User: What chemical problem does this site on a bacterial metallopeptidase family protein pose for a nanobody?

Advisor: It mixes nonpolar valines and prolines with charged glutamates, lysines and arginine, spread over helices, strands and loops. A binder must cover the greasy parts without stranding charges away from water. The structures and binding outcomes here are all computed, with no measurements behind them.

User: Here are the sequences, numbered sequentially rather than by an antibody scheme.

Target: MTFKVSKEEFERLVGKAVDALPRKFAKILKEEVPVVVRFRPARDEKKNLGLEEDELLLGLSTGPVKGGRVLEDSGGQEPPMIHLFQGDIEESSDSRAGLEREVRMTLIHELGHYLGMTEEDMERLGYE

Starting nanobody, our initial reference: EVQLVESGGGLVQAGGSLRLSCVASGILGRFQALAWYRQPPGNERDWVATIGAWPANYADSVKGRFTVSRDNAKNTLYLQMNSLEPEDTATYYCWDYTNLIWGQGTLVTVSS

The predicted pose of the binder on its target:
Amino acid sequence: MTFKVSKEEFERLVGKAVDALPRKFAKILKEEVPVVVRFRPARDEKKNLGLEEDELLLGLSTGPVKGGRVLEDSGGQEPPMIHLFQGDIEESSDSRAGLEREVRMTLIHELGHYLGMTEEDMERLGYE
Amino acid sequence: EVQLVESGGGLVQAGGSLRLSCVASGILGRFQALAWYRQPPGNERDWVATIGAWPANYADSVKGRFTVSRDNAKNTLYLQMNSLEPEDTATYYCWDYTNLIWGQGTLVTVSS
């Protein structure tokens, strides 16, 4: 059973997850890396990651990692950005509590990619 | 259906300034990001600047000269361009990361 919320309520849950992070991480999202809520990943995004059409993609980190830079590419580096896919996250959840947990865990995982964190560090942050 | 409409382009002398606007047909949300891209004549579209309700980010070639901002009450994204150079000549496009749509573009020509 899929638990679904409005776009506005989903954004409220994302805001709650951001505000619940330790201050140093919340500051990074406020000052360095925009978070964008989208409904579904684009087909070519999943294809480029080697995912099948029926596989879920809950979030995606794009652009340079923290401290990284585009050295020789002249095409203008895209900004760092965290994408959360509301529809895919809802499909992975069957309750409000589950949805809130999945939003938090997806956000932390994508922030971890930006920060170069280990899977263990990301799990510890998500359960605090 | 979301639409983006750019305006404010024109002819300007090197060293001059222009302010571009991009009006969105829908309400700009907390977790929605918008960007300016530009396409110089005969070239590909290049990223210029991005802003959400969170931070603004800039391509290195425009840092210190361009400022992106947004006015949520007017659902409008702005690009203030100062110290313009002939290399800034391009069609400037607005992009919405949430809805994956482009505006129609507005031409900026910087003469030497």
């Amino acid at each position: 059973m899929t638990f679904k919320v409005s776009k506005e309520e989903f954004e409220r849950l994302v805001g709650k997850a951001v505000d619940a992070l330790p201050r140093k991480f919340a500051k990074i999202l406020k000052e360095e890396v925009p978070v964008v809520v989208r409904f579904r990943p684009a087909r070519d995004e999943k294809k480029n990651l080697g995912l099948e059409e029926d596989e879920l993609l809950l979030g995606l980190s794009t652009g340079p990692v923290k401290g990284g830079r585009v050295l020789e590419d002249s095409g203008g580096q895209e900004p760092p950005m965290i994408h959360l896919f509301q529809g895919d996250i809802e499909e992975s959840s069957d309750s409000r509590a589950g949805l809130e947990r999945e939003v938090r865990m997806t956000l932390i995982h994508e922030l971890g990619h930006y920060l170069g964190m280990t899977e263990e560090d990301m799990e510890r942050l998500g359960y605090e | 259906e979301v639409q983006l409409v750019e305006s404010g382009g024109g002819l300007v002398q090197a060293g001059g300034s222009l302010r571009l606007s991009c009006v969105a047909s829908g309400i700009l949300g907390r977790f929605q990001a918008l960007a300016w891209y530009r396409q110089p004549p005969g070239n590909e579209r290049d990223w210029v600047a991005t802003i959400g309700a969170w931070p603004a980010n800039y391509a290195d070639s425009v840092k210190g000269r361009f400022t992106v901002s947004r006015d949520n009450a007017k659902n409008t994204l702005y690009l203030q361009m100062n110290s313009l150079e002939p290399e800034d000549t391009a069609t400037y496009y607005c992009w919405d990361y949430t809805n994956l749509i482009w505006g129609q573009g507005t031409l900026v020509t910087v003469s030497s």

Are F31L and Y97H predicted to let the binder engage the target more strongly?

Advisor: No, far less strongly. In the reference, binder Phe31 in CDR1 lies against target Glu11, Val14, Gly15, Val35 and Val37, and forms a backbone-to-backbone hydrogen bond with that last valine. Binder Tyr97 in CDR3 covers target Val36 and Met81. The mutant cannot be placed reliably, and either change could be responsible.

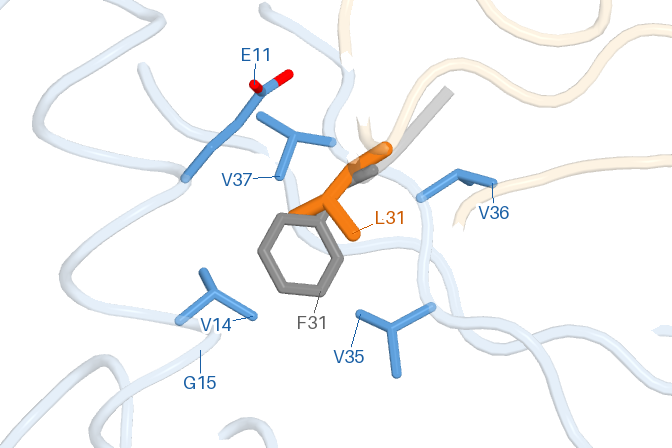
F31L near target Glu11, Val14, Gly15 and Val35 to Val37, with the old side chain gray, the new one orange and target residues blue. Only one of the repeated predictions is pictured each time, with dashes for its possible hydrogen bonds; a bond that most other predictions lack is treated as absent in the text.

User: Briefly: G29D with L100I, and predicted binding?

Advisor: They impair it greatly. Binder Gly29 in CDR1 grazes target Glu11, and binder Leu100 in CDR3 rests against target Arg38. No dependable binding arrangement emerges for the mutant. Aspartate might repel the glutamate, but isoleucine's different branching could also matter.

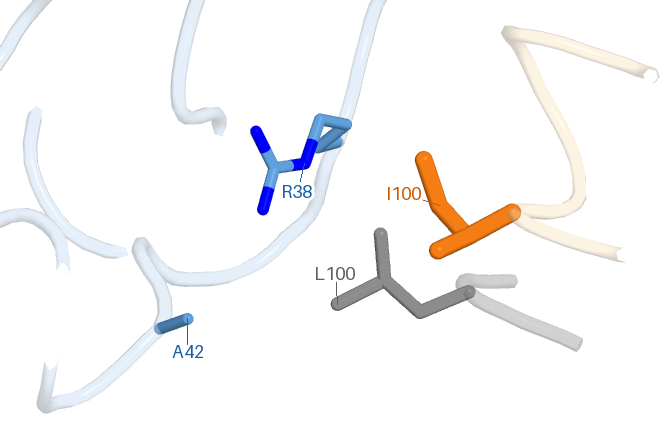
L100I beside target Arg38 and Ala42.

User: Which better describes the modelled F31L, T98L mutant: a stronger binder than the reference, or a weaker one?

Advisor: A much weaker one, by prediction, and its placement is uncertain. Binder Thr98 in CDR3 hydrogen-bonds to the backbone of target Val37, which a leucine side chain cannot do. With the ring at binder position 31 also gone, the blame cannot be divided.

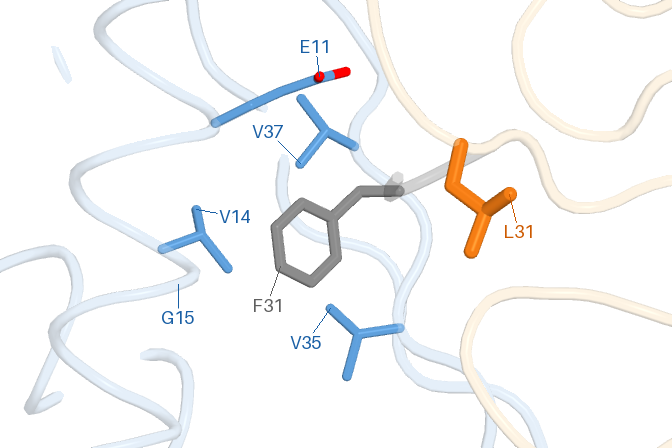
F31L laid onto the reference pose, with target Glu11, Val14, Gly15, Val35 and Val37.

User: T50S with Y97G: keep or toss, binding-wise?

Advisor: Toss; predicted binding worsens sharply. Binder Thr50 in CDR2 sits against target Pro79, which serine only brushes. Glycine gives up the tyrosine's cover of target Val36 and Met81, and binder framework Tyr37 loses its hydrogen bond to target Glu78. CDR1 gains hydrogen bonds to target Lys7 and Glu11, apparently too little compensation.

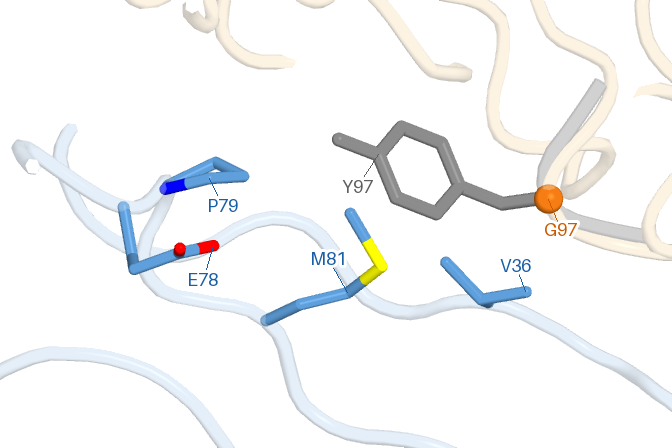
Y97G near target Val36, Glu78, Pro79 and Met81.

User: Do F31L and W54T leave the computed affinity intact?

Advisor: No, predicted affinity drops steeply. Binder Trp54 in CDR2 leans on target Val18 and Lys30. Both changes replace an aromatic ring with something smaller, plausibly removing useful nonpolar surface, but the mutant's model is too uncertain to show new contacts.

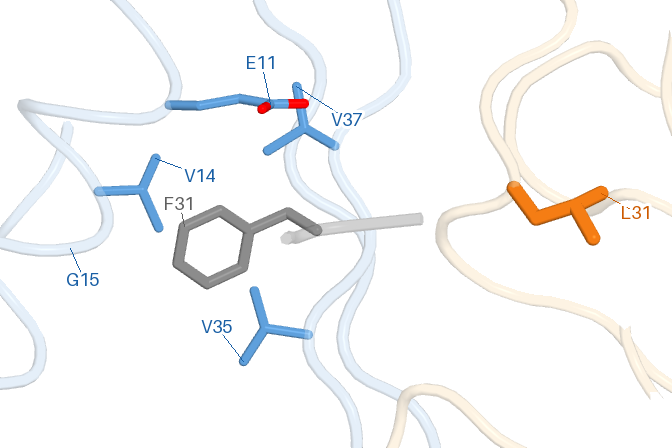
F31L superimposed on the reference pose, among target Glu11, Val14, Gly15, Val35 and Val37.

User: Can you tell me how predicted binding shifts, if at all, with A33V and Y97N?

Advisor: It shifts far downward. Binder Ala33 in CDR1 just reaches target Val36 and Met81, the pair that binder Tyr97 covers. Valine might crowd this spot, and polar asparagine might cover it poorly. Without a trustworthy structure, both remain guesses.

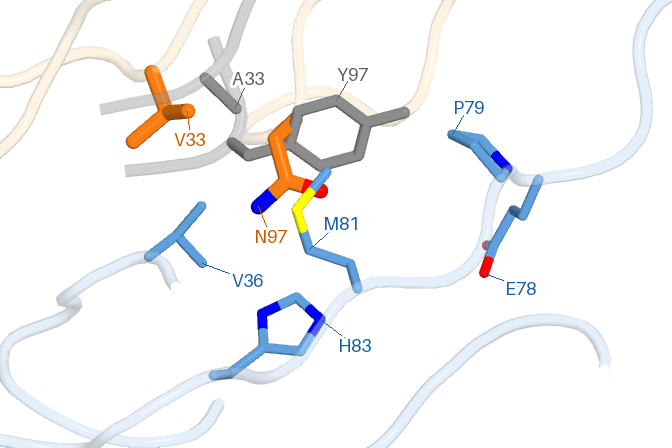
A33V and Y97N near target Val36, Glu78, Pro79, Met81 and His83.

User: Is R30S expected to let the binder engage the target more strongly?

Advisor: No, much less strongly. Binder Arg30 in CDR1 forms a salt bridge with target Asp19. The serine makes a backbone hydrogen bond to target Glu11 instead, and binder Pro55 loses touch with target Pro34. This lone change suggests that a long, positive side chain suits this acidic stretch.

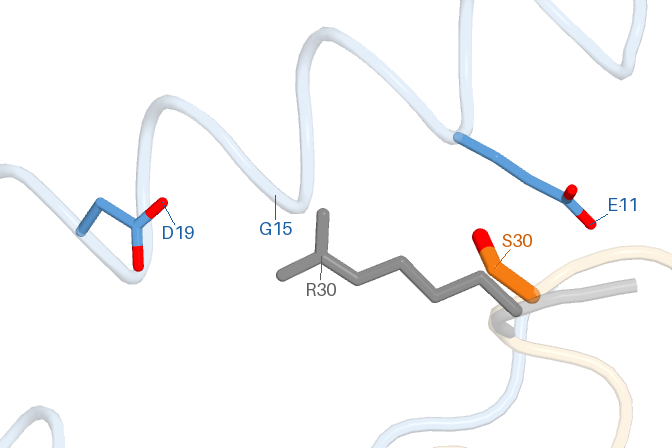
R30S beside target Glu11, Gly15 and Asp19.

User: Briefly: F31H with N57I, and modelled binding?

Advisor: They impair it badly. Of the phenylalanine's partners, histidine keeps only target Glu11, perhaps being too polar for the valines. In CDR2, binder Asn57 touches target Pro79, whereas isoleucine meets target Pro34. Binder Ala33 and Asp60 gain contacts while Thr50 and Pro55 lose some, and neither change can be judged separately.

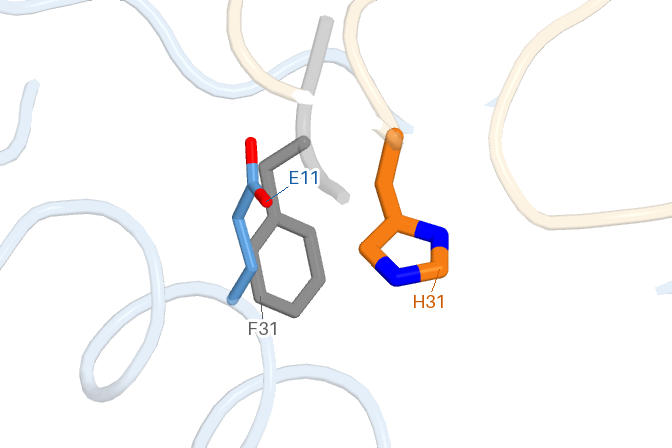
F31H near target Glu11, with the reference binder laid onto the mutant's pose.

User: Is the T50E mutant predicted to be a stronger binder than the reference, or a weaker one?

Advisor: A far weaker one. Glutamate still touches target Pro79, but binder Trp47 loses target Glu78, binder Trp54 trades target Lys30 for Pro34, and binder Pro55 loses that proline. A longer, negative side chain probably fits poorly against a nonpolar ring in an acidic loop.

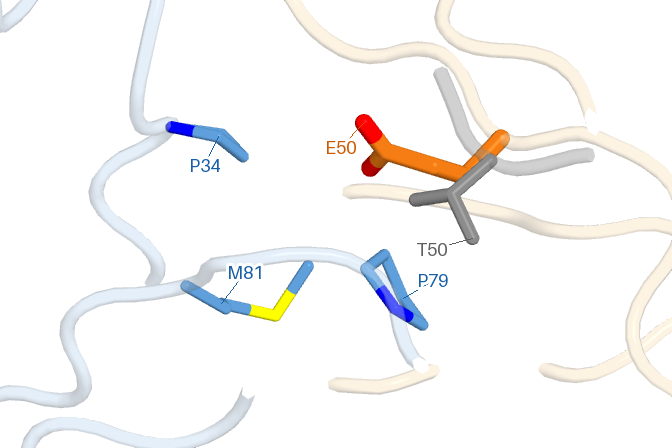
T50E among target Pro34, Pro79 and Met81.

User: F31L with L100M: keep or toss, binding-wise?

Advisor: Toss; computed binding is far worse. Binder Phe31's fit among the target valines and Leu100's contact with target Arg38 are both altered, and no reliable complex results. F31L recurs in such mutants, making it a suspect, though it is never alone.

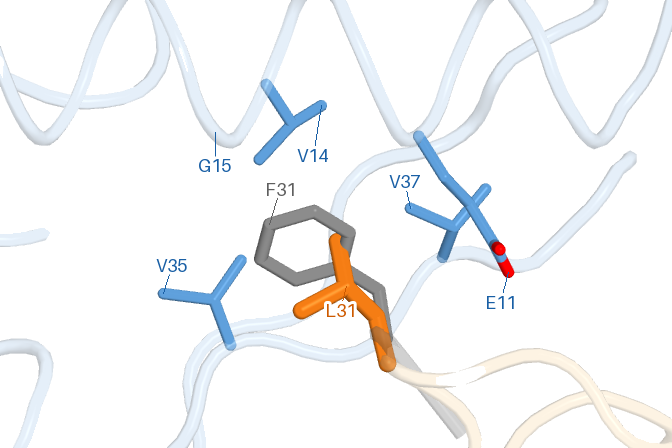
F31L with target Glu11, Val14, Gly15, Val35 and Val37.

User: Do W54Y and N57L leave the computed affinity intact?

Advisor: No, predicted affinity actually increases, and by a lot. Binder Tyr54 keeps the tryptophan's contact with target Lys30 but not Val18. Binder Leu57 trades target Pro79 for Pro34 and Pro80, whose rings plausibly suit a nonpolar partner. Binder Arg30 and Phe31 gain backbone hydrogen bonds to target Glu11, and binder Ala33 settles against target Val36, while binder Thr50 leaves target Pro79. The credit cannot be split, and both changes enter the reference.

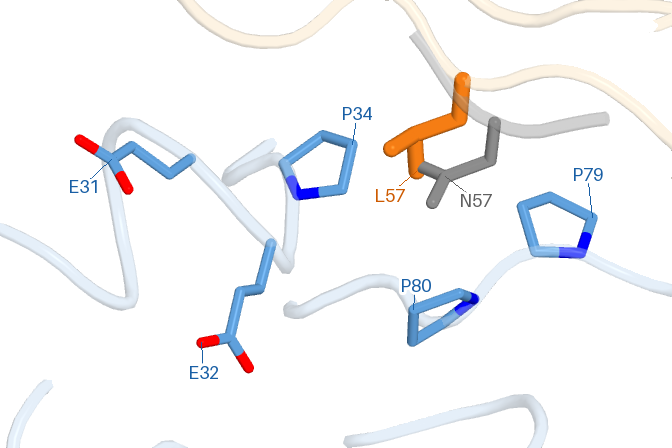
N57L near target Glu31, Glu32, Pro34, Pro79 and Pro80.

User: How does predicted binding shift, if at all, with G29S?

Advisor: It hardly shifts. Binder Ser29 hydrogen-bonds to target Glu11, which glycine only skims, and binder Thr50 regains target Pro79. The new bond may simply replace one with water. The reference keeps glycine.

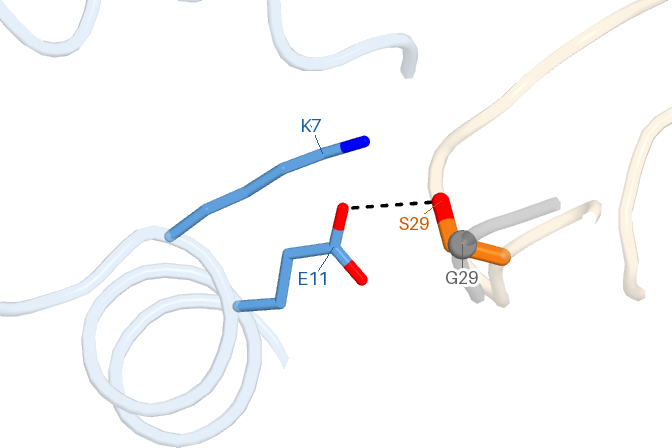
G29S beside target Lys7 and Glu11.

User: Are G29F and F31L predicted to let the binder engage the target more strongly?

Advisor: No, less strongly. Binder Phe29 spreads over target Lys7, Glu8 and Glu11, but Leu31 holds no lasting contact, losing the phenylalanine's nonpolar fit and backbone hydrogen bonds. A ring on the charged helix surface seems not to replace one among the valines.

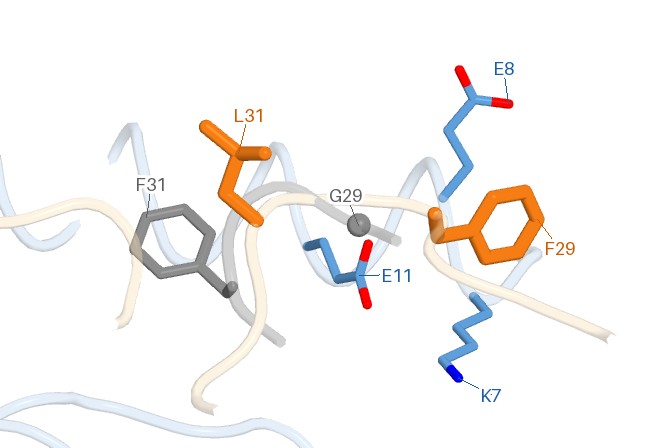
G29F and F31L near target Lys7, Glu8 and Glu11, with the reference binder laid onto the mutant's pose.

User: Briefly: A59L with T98S, and predicted binding?

Advisor: No appreciable effect. Binder Leu59 in CDR2 rests on target Gln77, which alanine scarcely reaches. Binder Ser98 preserves the hydrogen bond to the backbone of target Val37, suggesting that threonine's hydroxyl matters more than its methyl. Neither change is carried forward.

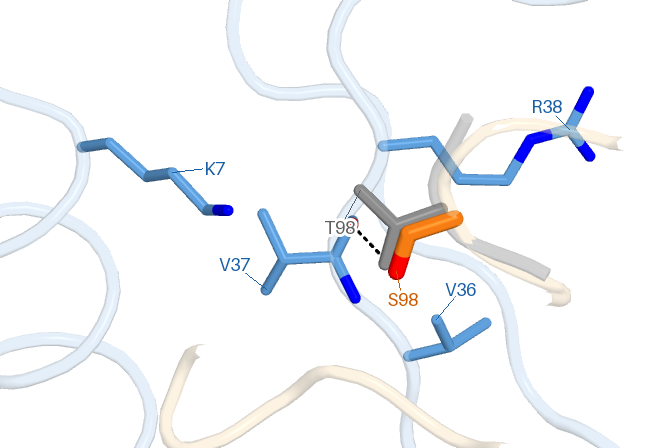
T98S near target Lys7, Val36, Val37 and Arg38.

User: Which better describes the modelled F31D, T98G mutant: stronger than the reference, or weaker?

Advisor: Far weaker in predicted binding. Binder Asp31 only grazes target Glu11, and Gly98 only skims target Val36 and Arg38, so both hydrogen bonds to target Val37 vanish. The binder shifts, and its Pro55 leaves target Lys30. A charge facing valines and a missing hydroxyl could each contribute.

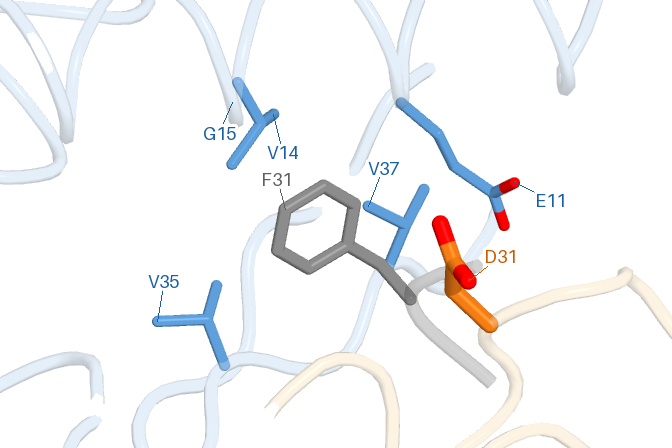
F31D with target Glu11, Val14, Gly15, Val35 and Val37.

User: F31M: keep or toss, binding-wise?

Advisor: Toss; predicted binding worsens greatly. Binder Met31 still reaches target Glu11, Val14 and Val37, but loses Gly15, Val35 and the phenylalanine's backbone hydrogen bonds. Binder Arg30 gains a bond to the target's Glu11 backbone, while binder Thr98 loses its bond to target Val37 and binder Pro55 leaves target Pro34. This isolates position 31: being nonpolar seems insufficient without the flat, rigid ring.

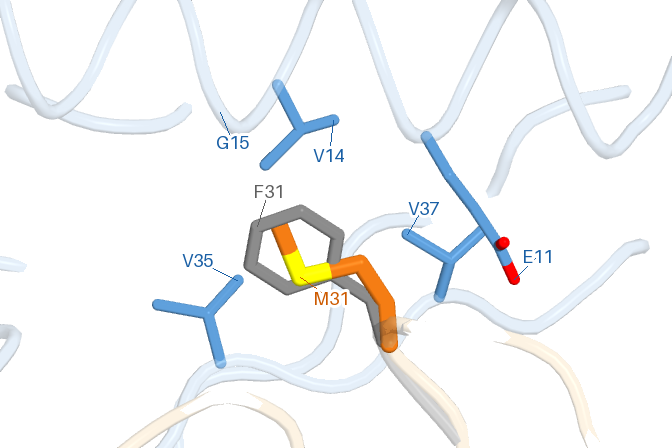
F31M among target Glu11, Val14, Gly15, Val35 and Val37.

User: Does P55I leave the computed affinity intact?

Advisor: No, predicted affinity increases. In CDR2, binder Pro55 touches target Lys30, Glu31 and Pro34; isoleucine keeps the latter two and swaps Lys30 for Glu32. Binder Tyr54 gains target Val18, and binder Tyr97 regains target Val36. Replacing proline may let the loop settle more snugly. The change joins the reference.

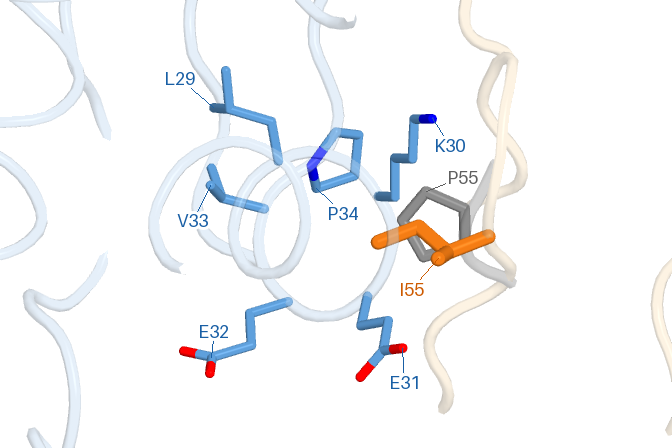
P55I beside target Leu29, Lys30, Glu31, Glu32, Val33 and Pro34.

User: Which design is best overall?

Advisor: The one carrying W54Y, P55I and N57L, predicted to bind far better than the start, with a confidently modelled interface.

Final sequence: EVQLVESGGGLVQAGGSLRLSCVASGILGRFQALAWYRQPPGNERDWVATIGAYIALYADSVKGRFTVSRDNAKNTLYLQMNSLEPEDTATYYCWDYTNLIWGQGTLVTVSS

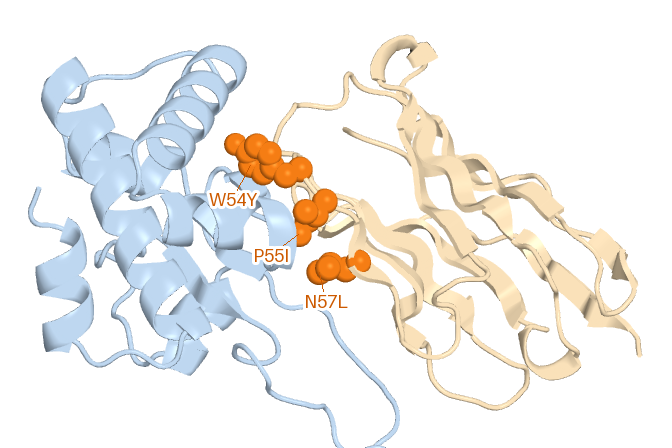
The final complex, with the target pale blue, the binder pale orange and side chains that differ from the start as orange spheres.

User: What does this target want from a binder?

Advisor: The predictions favor phenylalanine at binder position 31, between the target's Glu11 to Gly15 helix and its Val35 and Val37. Every mutant replacing it fares worse, though only methionine is tried alone. They also favor arginine over serine at binder position 30, although the final model does not show its salt bridge.

In CDR2, they favor tyrosine at 54 against target Val18 and Lys30, and branched nonpolar side chains at 55 and 57 around target Pro34, with 57 also reaching Pro80.

In CDR3, they support a small hydroxyl side chain at 98 for the target's Val37 backbone, tyrosine at 97 over target Val36 and Met81, and leucine at 100 against target Arg38, though all this rests on paired changes. Binder framework Tyr37 and Trp47 hold the target's Gln77 to Pro79 loop but are never varied.

The predictions argue against glutamate at binder position 50 and against trading aromatic rings for small or charged side chains. Extra contacts at binder positions 29 and 59 bring no evident gain.